Mutating an antibody Fv against a HigA family antidote protein

The target is an addiction module antidote protein of the HigA family, the antitoxin half of a bacterial toxin-antitoxin pair. Its site is mostly helical, with short loops, and combines a hydrophobic patch with a more polar stretch.

Target sequence: MKKKLHPVHPGEVLWEEFLKPMGISQNRLAVNIGVPPRRINEIVLGKRGITADTALRLAKFFGASAEFWLGLQSQYDLDVTAEELGERLEQEVRAYANAV

Starting Fv, heavy chain (HC) and light chain (LC): VH: EVKLHQSGAELVNPGASVKISCKAPGYTYPLYAIEWVKQRPGHGLEWIGEILFGYGKANYNEKFKDKATFTADTSSNTAYMQLSSLTSDDSAVYYCAKGGYGYWGQGTTVTVSS VL: DIELTQSPSSMYASLGERVTITCKASQDIYNDINWFQQKPGKSPKTLIYHASILEDGVPSRFSGSGSGQDYSLIISSLEFEDMGIYYCLQGINLPQTFGGGTKLELK

Co-folded model of the target and the binder:
Amino acid sequence: MKKKLHPVHPGEVLWEEFLKPMGISQNRLAVNIGVPPRRINEIVLGKRGITADTALRLAKFFGASAEFWLGLQSQYDLDVTAEELGERLEQEVRAYANAV
Amino acid sequence: EVKLHQSGAELVNPGASVKISCKAPGYTYPLYAIEWVKQRPGHGLEWIGEILFGYGKANYNEKFKDKATFTADTSSNTAYMQLSSLTSDDSAVYYCAKGGYGYWGQGTTVTVSS
Amino acid sequence: DIELTQSPSSMYASLGERVTITCKASQDIYNDINWFQQKPGKSPKTLIYHASILEDGVPSRFSGSGSGQDYSLIISSLEFEDMGIYYCLQGINLPQTFGGGTKLELK
């Protein structure tokens, strides 16, 4: 069993770095970006990823870029998948040798 | 508990402007918000609007959009509300509060003289 | 704008009594409601946020409940220091709006 820090879900960033410090409830965010409250709650709990649709809505609401949110999601997906693959990536894939 | 510190009481002539400060110690750019609230003596509370630090975004109650202007200085962690074209209806205690209302300022009394 | 109708507008209660103050919204506010206490000459103090979450340092005799349009602040056993005016606030839609207040006086 690997001993690693858990990958950081973009929902944790949304909650800890945006909603909580600004005093914005999850339900207020959901209503104001036009999504069901369950979607925001599941994102914050790490049960749901941020899609392009959600990223665009968050970017418009906060004034940040959609690329910021998608970047967080992409990094999370890479971190989780790398953990799941473990040694399989090295065992199953051969690097293209001698690429200049 | 962290307290918000507001500027002192103001006595002003009709038609003048005032600028109320609200210092929010311990908060860092860009993730904090300040709410502004009006209370006339013996009356309830009325939301004026809010400013989000670092994003430069302000949301105003339509009732106050031509009365109040919010600014912020993130380097000093201070929010400002300017009230313009003052009338007797603007005589009130004005509060700032952190977004979420966990902390309130002590209030700033504005009195518009006759 | 969302209207918050607070009831009662004022009341008298005895020490140790259970006190209930209600706040009815004109539409669903999705538990985005705060409760405040204001003592004479002081700024408001938050008691409850998100309908039921107790603010740090607030005595456990305070609680909040409700959903949809109907919310309550409850004081399980009234203390002398609980005298003041209580307000609810919705933040789900802008403008944020307050209830009219409930003046709580001790007998």

Numbering is sequential along each chain, not by an antibody scheme. Every structure and outcome here comes from computation, and none from experiment.

At the start, HC L31, Y32 and A33 rest on target F18, P21 and M22, respectively, and HC Y55 covers target F62 and G63. HC K98 hydrogen-bonds to the target P21 backbone, and HC E50 forms a salt bridge with target R28. LC Y30, G91 and I92 line the target helix from N27 to N32, while LC D32 hydrogen-bonds to target S25. Each design is made from the current lead, initially this Fv, and compared with it.

1. HC A33S, HC K57R and LC I92V are predicted to render the binder less sticky toward the target. In the lead, LC I92 lies against target N27, R28 and V31, and valine offers that surface one carbon less. HC S33 puts a hydroxyl where alanine meets the nonpolar target M22. Either could cost packing, but the complex cannot be modelled reliably.

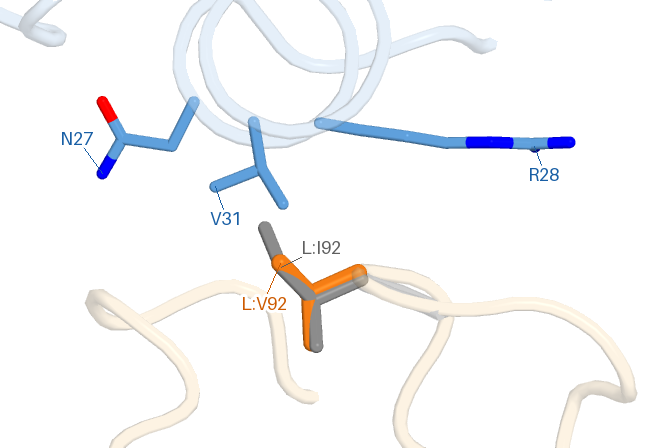
LC I92V near target N27, R28 and V31, with the old side chain gray, the new one orange and target residues blue. Throughout, dashed lines are the polar contacts of just the one model drawn; the text goes by what most predictions agree on, which may be fewer bonds.

2. Modelling HC G100L, LC D32N and LC N93L suggests poorer binding. HC G100 only grazes target M22 and G23, yet there may be no room for leucine. LC D32N removes the charge from the partner of target S25. With no dependable pose, both explanations are inferences.

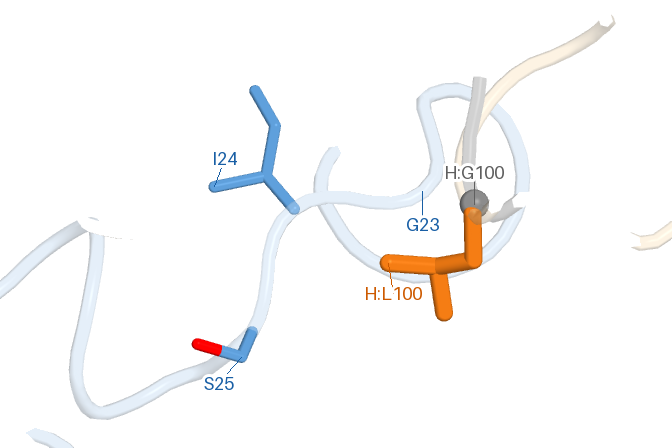
HC G100L with target G23, I24 and S25.

3. HC G99L, LC Y30P and LC G91S, applied to the current lead, yield a looser predicted binder. LC Y30 contacts target N27, V31 and P37, and its backbone hydrogen-bonds to that N27. Proline lacks both the aromatic ring and a backbone NH, making it a plausible cause, although the new contacts are unresolved.

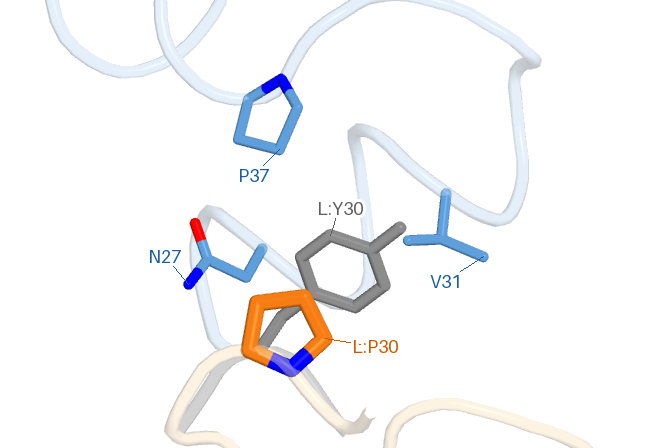
LC Y30P with target N27, V31 and P37.

4. The prediction is that HC Y32T, HC K57S and LC D32N weaken binding. Threonine removes the ring that sits on target P21, and a neutral amide may accept the hydrogen bond from target S25 less well than aspartate. HC K57 only brushes target F61 in the lead. The mutant's placement is uncertain.

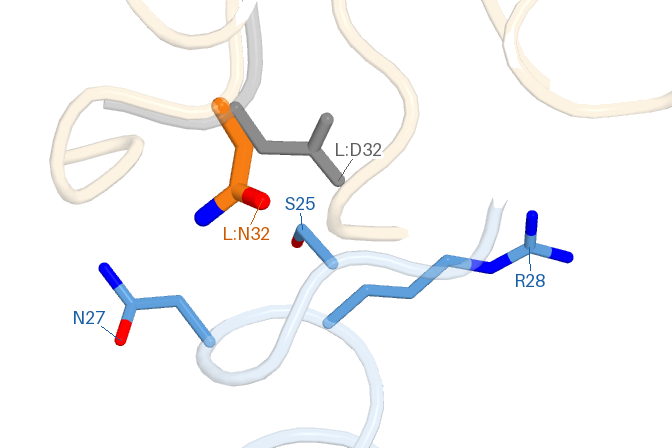
LC D32N with target S25, N27 and R28.

5. HC A33I, HC Y55M and LC I92Y make the modelled binder less sticky. Three packing residues change together: those facing target M22 and V31 grow, and the ring over target F62 becomes a flexible chain. A poorer shape match is plausible, but no trustworthy structure shows it.

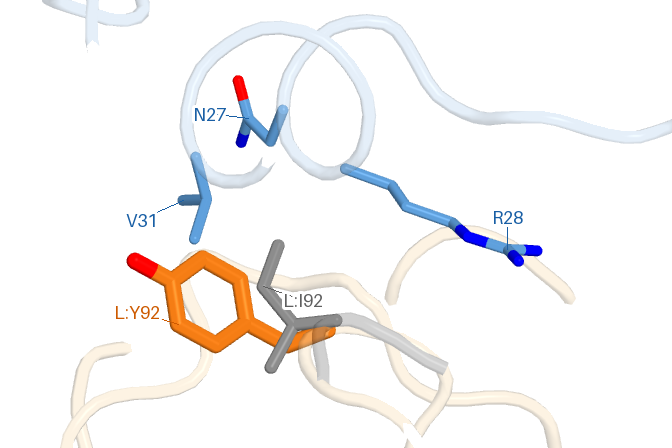
LC I92Y with target N27, R28 and V31.

6. The calculation for HC G99T, LC H50W and LC I92S points to poorer binding. Serine gives up most of the hydrocarbon that LC I92 lays on the target helix, while the other mutations add bulk near target M22 and S25. No clear binding mode emerges to separate these effects.

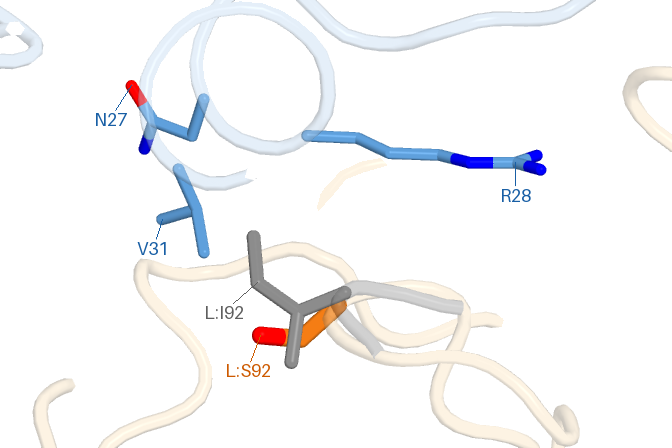
LC I92S with target N27, R28 and V31.

7. LC Y30L alone is expected to yield a looser binder. Leucine could in principle keep the backbone hydrogen bond to target N27, yet the complex no longer settles into a reliable pose. Hydrophobicity alone seems insufficient, and tyrosine's broad ring may fit target N27 and V31 better. The starting Fv remains the current lead.

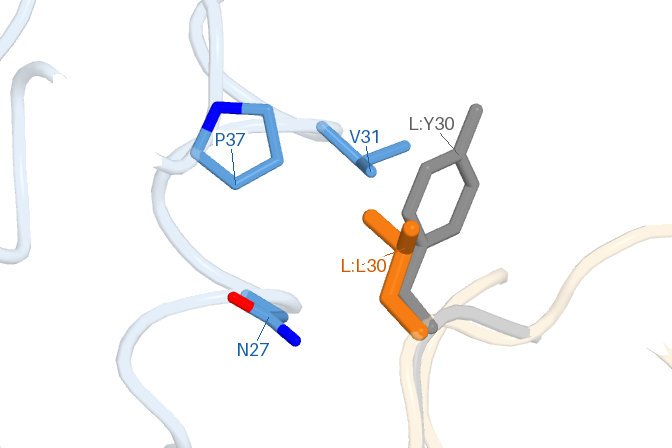
LC Y30L with target N27, V31 and P37.

8. The expectation is that HC Y29S strengthens binding. Neither residue has a steady target contact here, so the contacts do not explain the result. A smaller side chain might let the first HC binding loop sit differently. This design becomes the current lead.

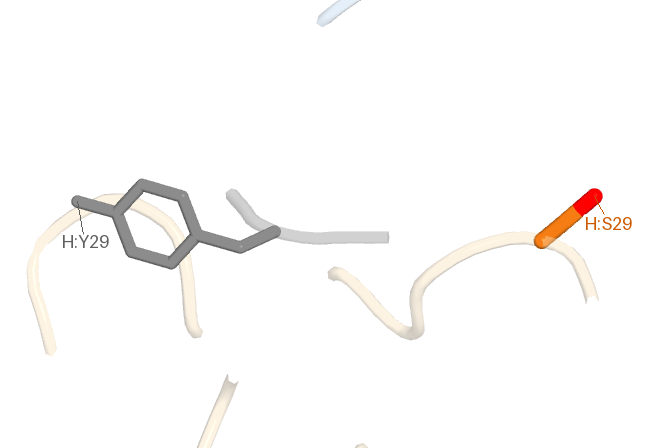
HC Y29S, with no target residue close enough to draw.

9. HC Y55T, HC G100Q and LC I92T are predicted to render the binder far less sticky. The threonines shrink the surfaces that meet target F62 and target N27, R28 and V31, while glutamine adds bulk near target G23. Lost packing is a reasonable inference, though the model cannot place this Fv with confidence. Design 8 stays in front.

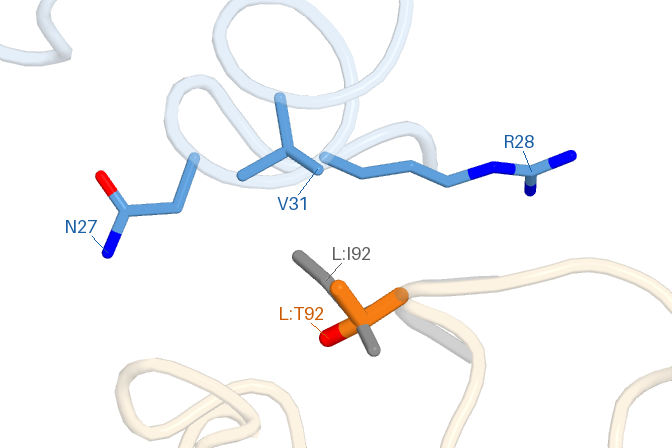
LC I92T with target N27, R28 and V31.

10. Modelling HC L31N, LC G91S and LC N93L suggests far better binding. HC L31 has no steady contact in design 8, whereas asparagine hydrogen-bonds to the target E17 backbone and rests against target M22. LC S91 keeps glycine's backbone bond to target R28, and LC L93 skims target V31 and N32 as asparagine does. The new HC amide is the most visible change, but it is not tested alone. All three mutations carry forward.

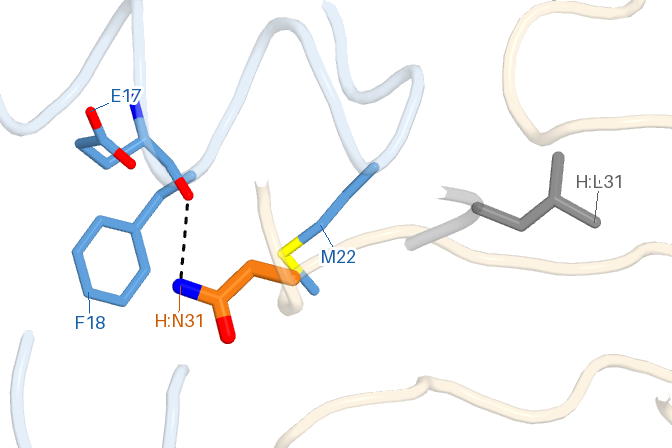
HC L31N with target E17, F18 and M22.

11. HC A33T, LC Y30R and LC H50F, applied to this lead, yield a much looser predicted binder. HC T33 gains packing and a hydrogen bond at target M22, LC R30 keeps tyrosine's contacts, and LC F50 reaches target N27 as well as S25. These contacts do not account for the loss. Added positive charge near the helix bearing target R28 is one possibility.

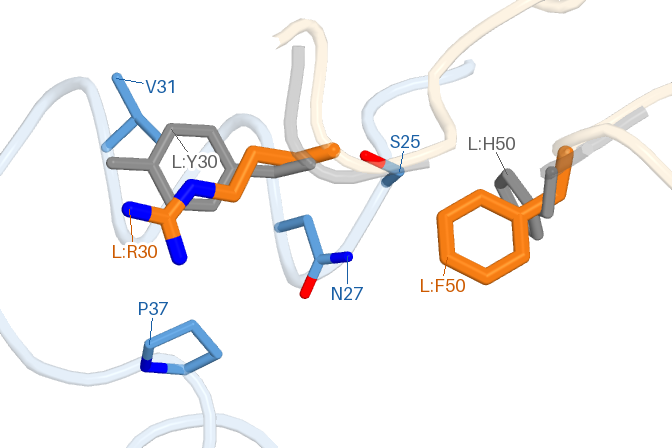
LC Y30R and LC H50F with target S25, N27, V31 and P37.

12. The prediction is that HC S29W, LC Y30T and LC L94I greatly weaken binding. HC S29 now touches target P21 in the lead, and tryptophan does too. LC T30 loses target V31 and the backbone bond to target N27, and LC I94 loses a faint touch on target R28. Gains elsewhere, including a bond from LC D32 to target S25, apparently do not compensate.

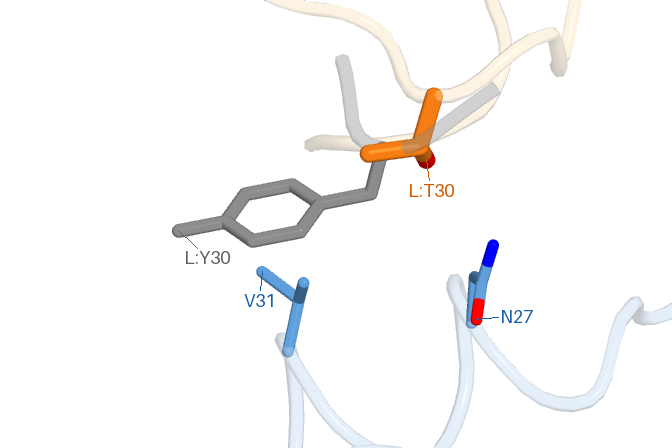
LC Y30T with target N27 and V31.

13. HC N31L, HC A33D and LC S91Y make the modelled binder far less sticky. Leucine cannot supply the side-chain hydrogen bond to target E17, aspartate brings charge beside the nonpolar target P21 and M22, and tyrosine may crowd target R28. The pose is too uncertain to say which matters most.

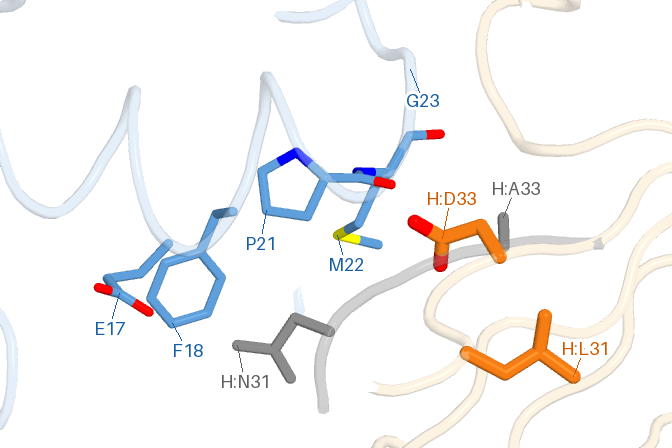
HC N31L and HC A33D with target E17, F18, P21, M22 and G23.

14. The calculation for HC Y32M, HC Y55W and LC Y30D points to poorer binding. HC M32 only grazes target P21, and HC W55 keeps target F62 but loses target M22. LC D30 retains its backbone bond without tyrosine's packing against target N27 and V31. The HC K98 bond to target P21 and the LC H50 contact with target S25 also disappear, suggesting a generally thinner interface. Design 10 remains the current lead.

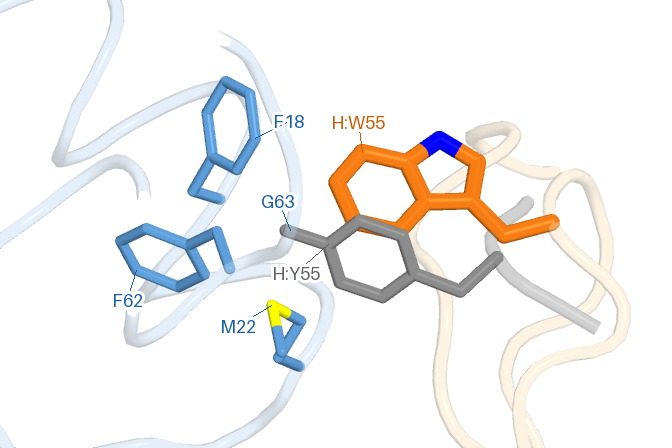
HC Y55W with target F18, M22, F62 and G63.

15. HC Y32L, HC F53I and HC K57R together yield a tighter predicted binder. HC R57 hydrogen-bonds to the target F62 backbone, where lysine has no steady contact; a guanidinium group is well suited to donating to a carbonyl. HC position 53 makes no steady contact either way. HC L32 largely releases target P21, and the HC K98 bond is lost, but HC Y27 and N31 now pack against that proline and HC A33 bonds to it backbone to backbone. The loop appears to reseat, with no single mutation isolated as the cause. All three are kept.

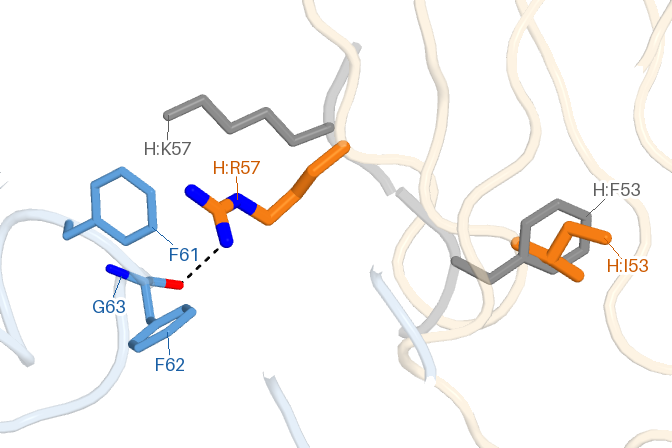
HC K57R and HC F53I with target F61, F62 and G63.

16. The expectation is that HC A33Y greatly weakens binding. Tyrosine still touches target M22, but alanine's backbone bond to target P21 is gone, as is the HC S29 contact there. The HC K98 bond returns without rescuing the design. The large ring probably keeps the loop from seating closely.

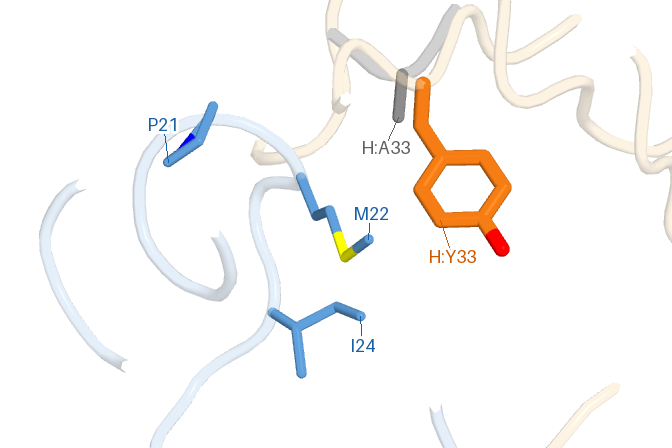
HC A33Y with target P21, M22 and I24.

Design 15 is the best overall, with a confidently modelled interface and far better predicted binding than the start. It carries HC Y29S, L31N, Y32L, F53I and K57R, plus LC G91S and N93L.

Final sequence: VH: EVKLHQSGAELVNPGASVKISCKAPGYTSPNLAIEWVKQRPGHGLEWIGEILIGYGRANYNEKFKDKATFTADTSSNTAYMQLSSLTSDDSAVYYCAKGGYGYWGQGTTVTVSS VL: DIELTQSPSSMYASLGERVTITCKASQDIYNDINWFQQKPGKSPKTLIYHASILEDGVPSRFSGSGSGQDYSLIISSLEFEDMGIYYCLQSILLPQTFGGGTKLELK

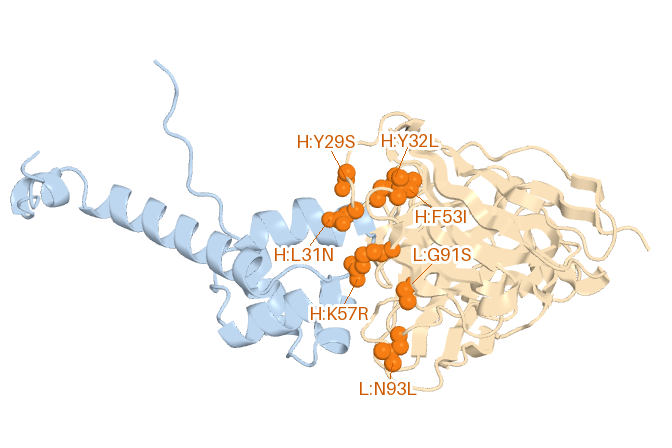
The whole final complex, with the target pale blue, the binder pale orange and side chains that differ from the start as orange spheres.

Around target P21 and M22, the predictions favor a close-fitting heavy chain: small residues at HC 29 and 33, an amide at HC 31 to reach the target E17 backbone, and packing from HC Y27 and L52. Arginine at HC 57 reaches the target F62 backbone in the final design. HC E50 pairs with target R28, though it is never varied. Along the target helix from N27 to N32, they favor tyrosine at LC 30, a small residue at LC 91 and isoleucine at LC 92, all making backbone hydrogen bonds, with LC H50 against target S25.

The clearest things to avoid, each seen in a single mutation, are a bulky ring at HC 33 and loss of the tyrosine at LC 30. Replacing LC I92 or enlarging HC G99 or G100 also fares poorly, though only tested in combinations. That caveat matters, because HC K57R, LC G91S and LC N93L each appear in both a losing design and a winning one.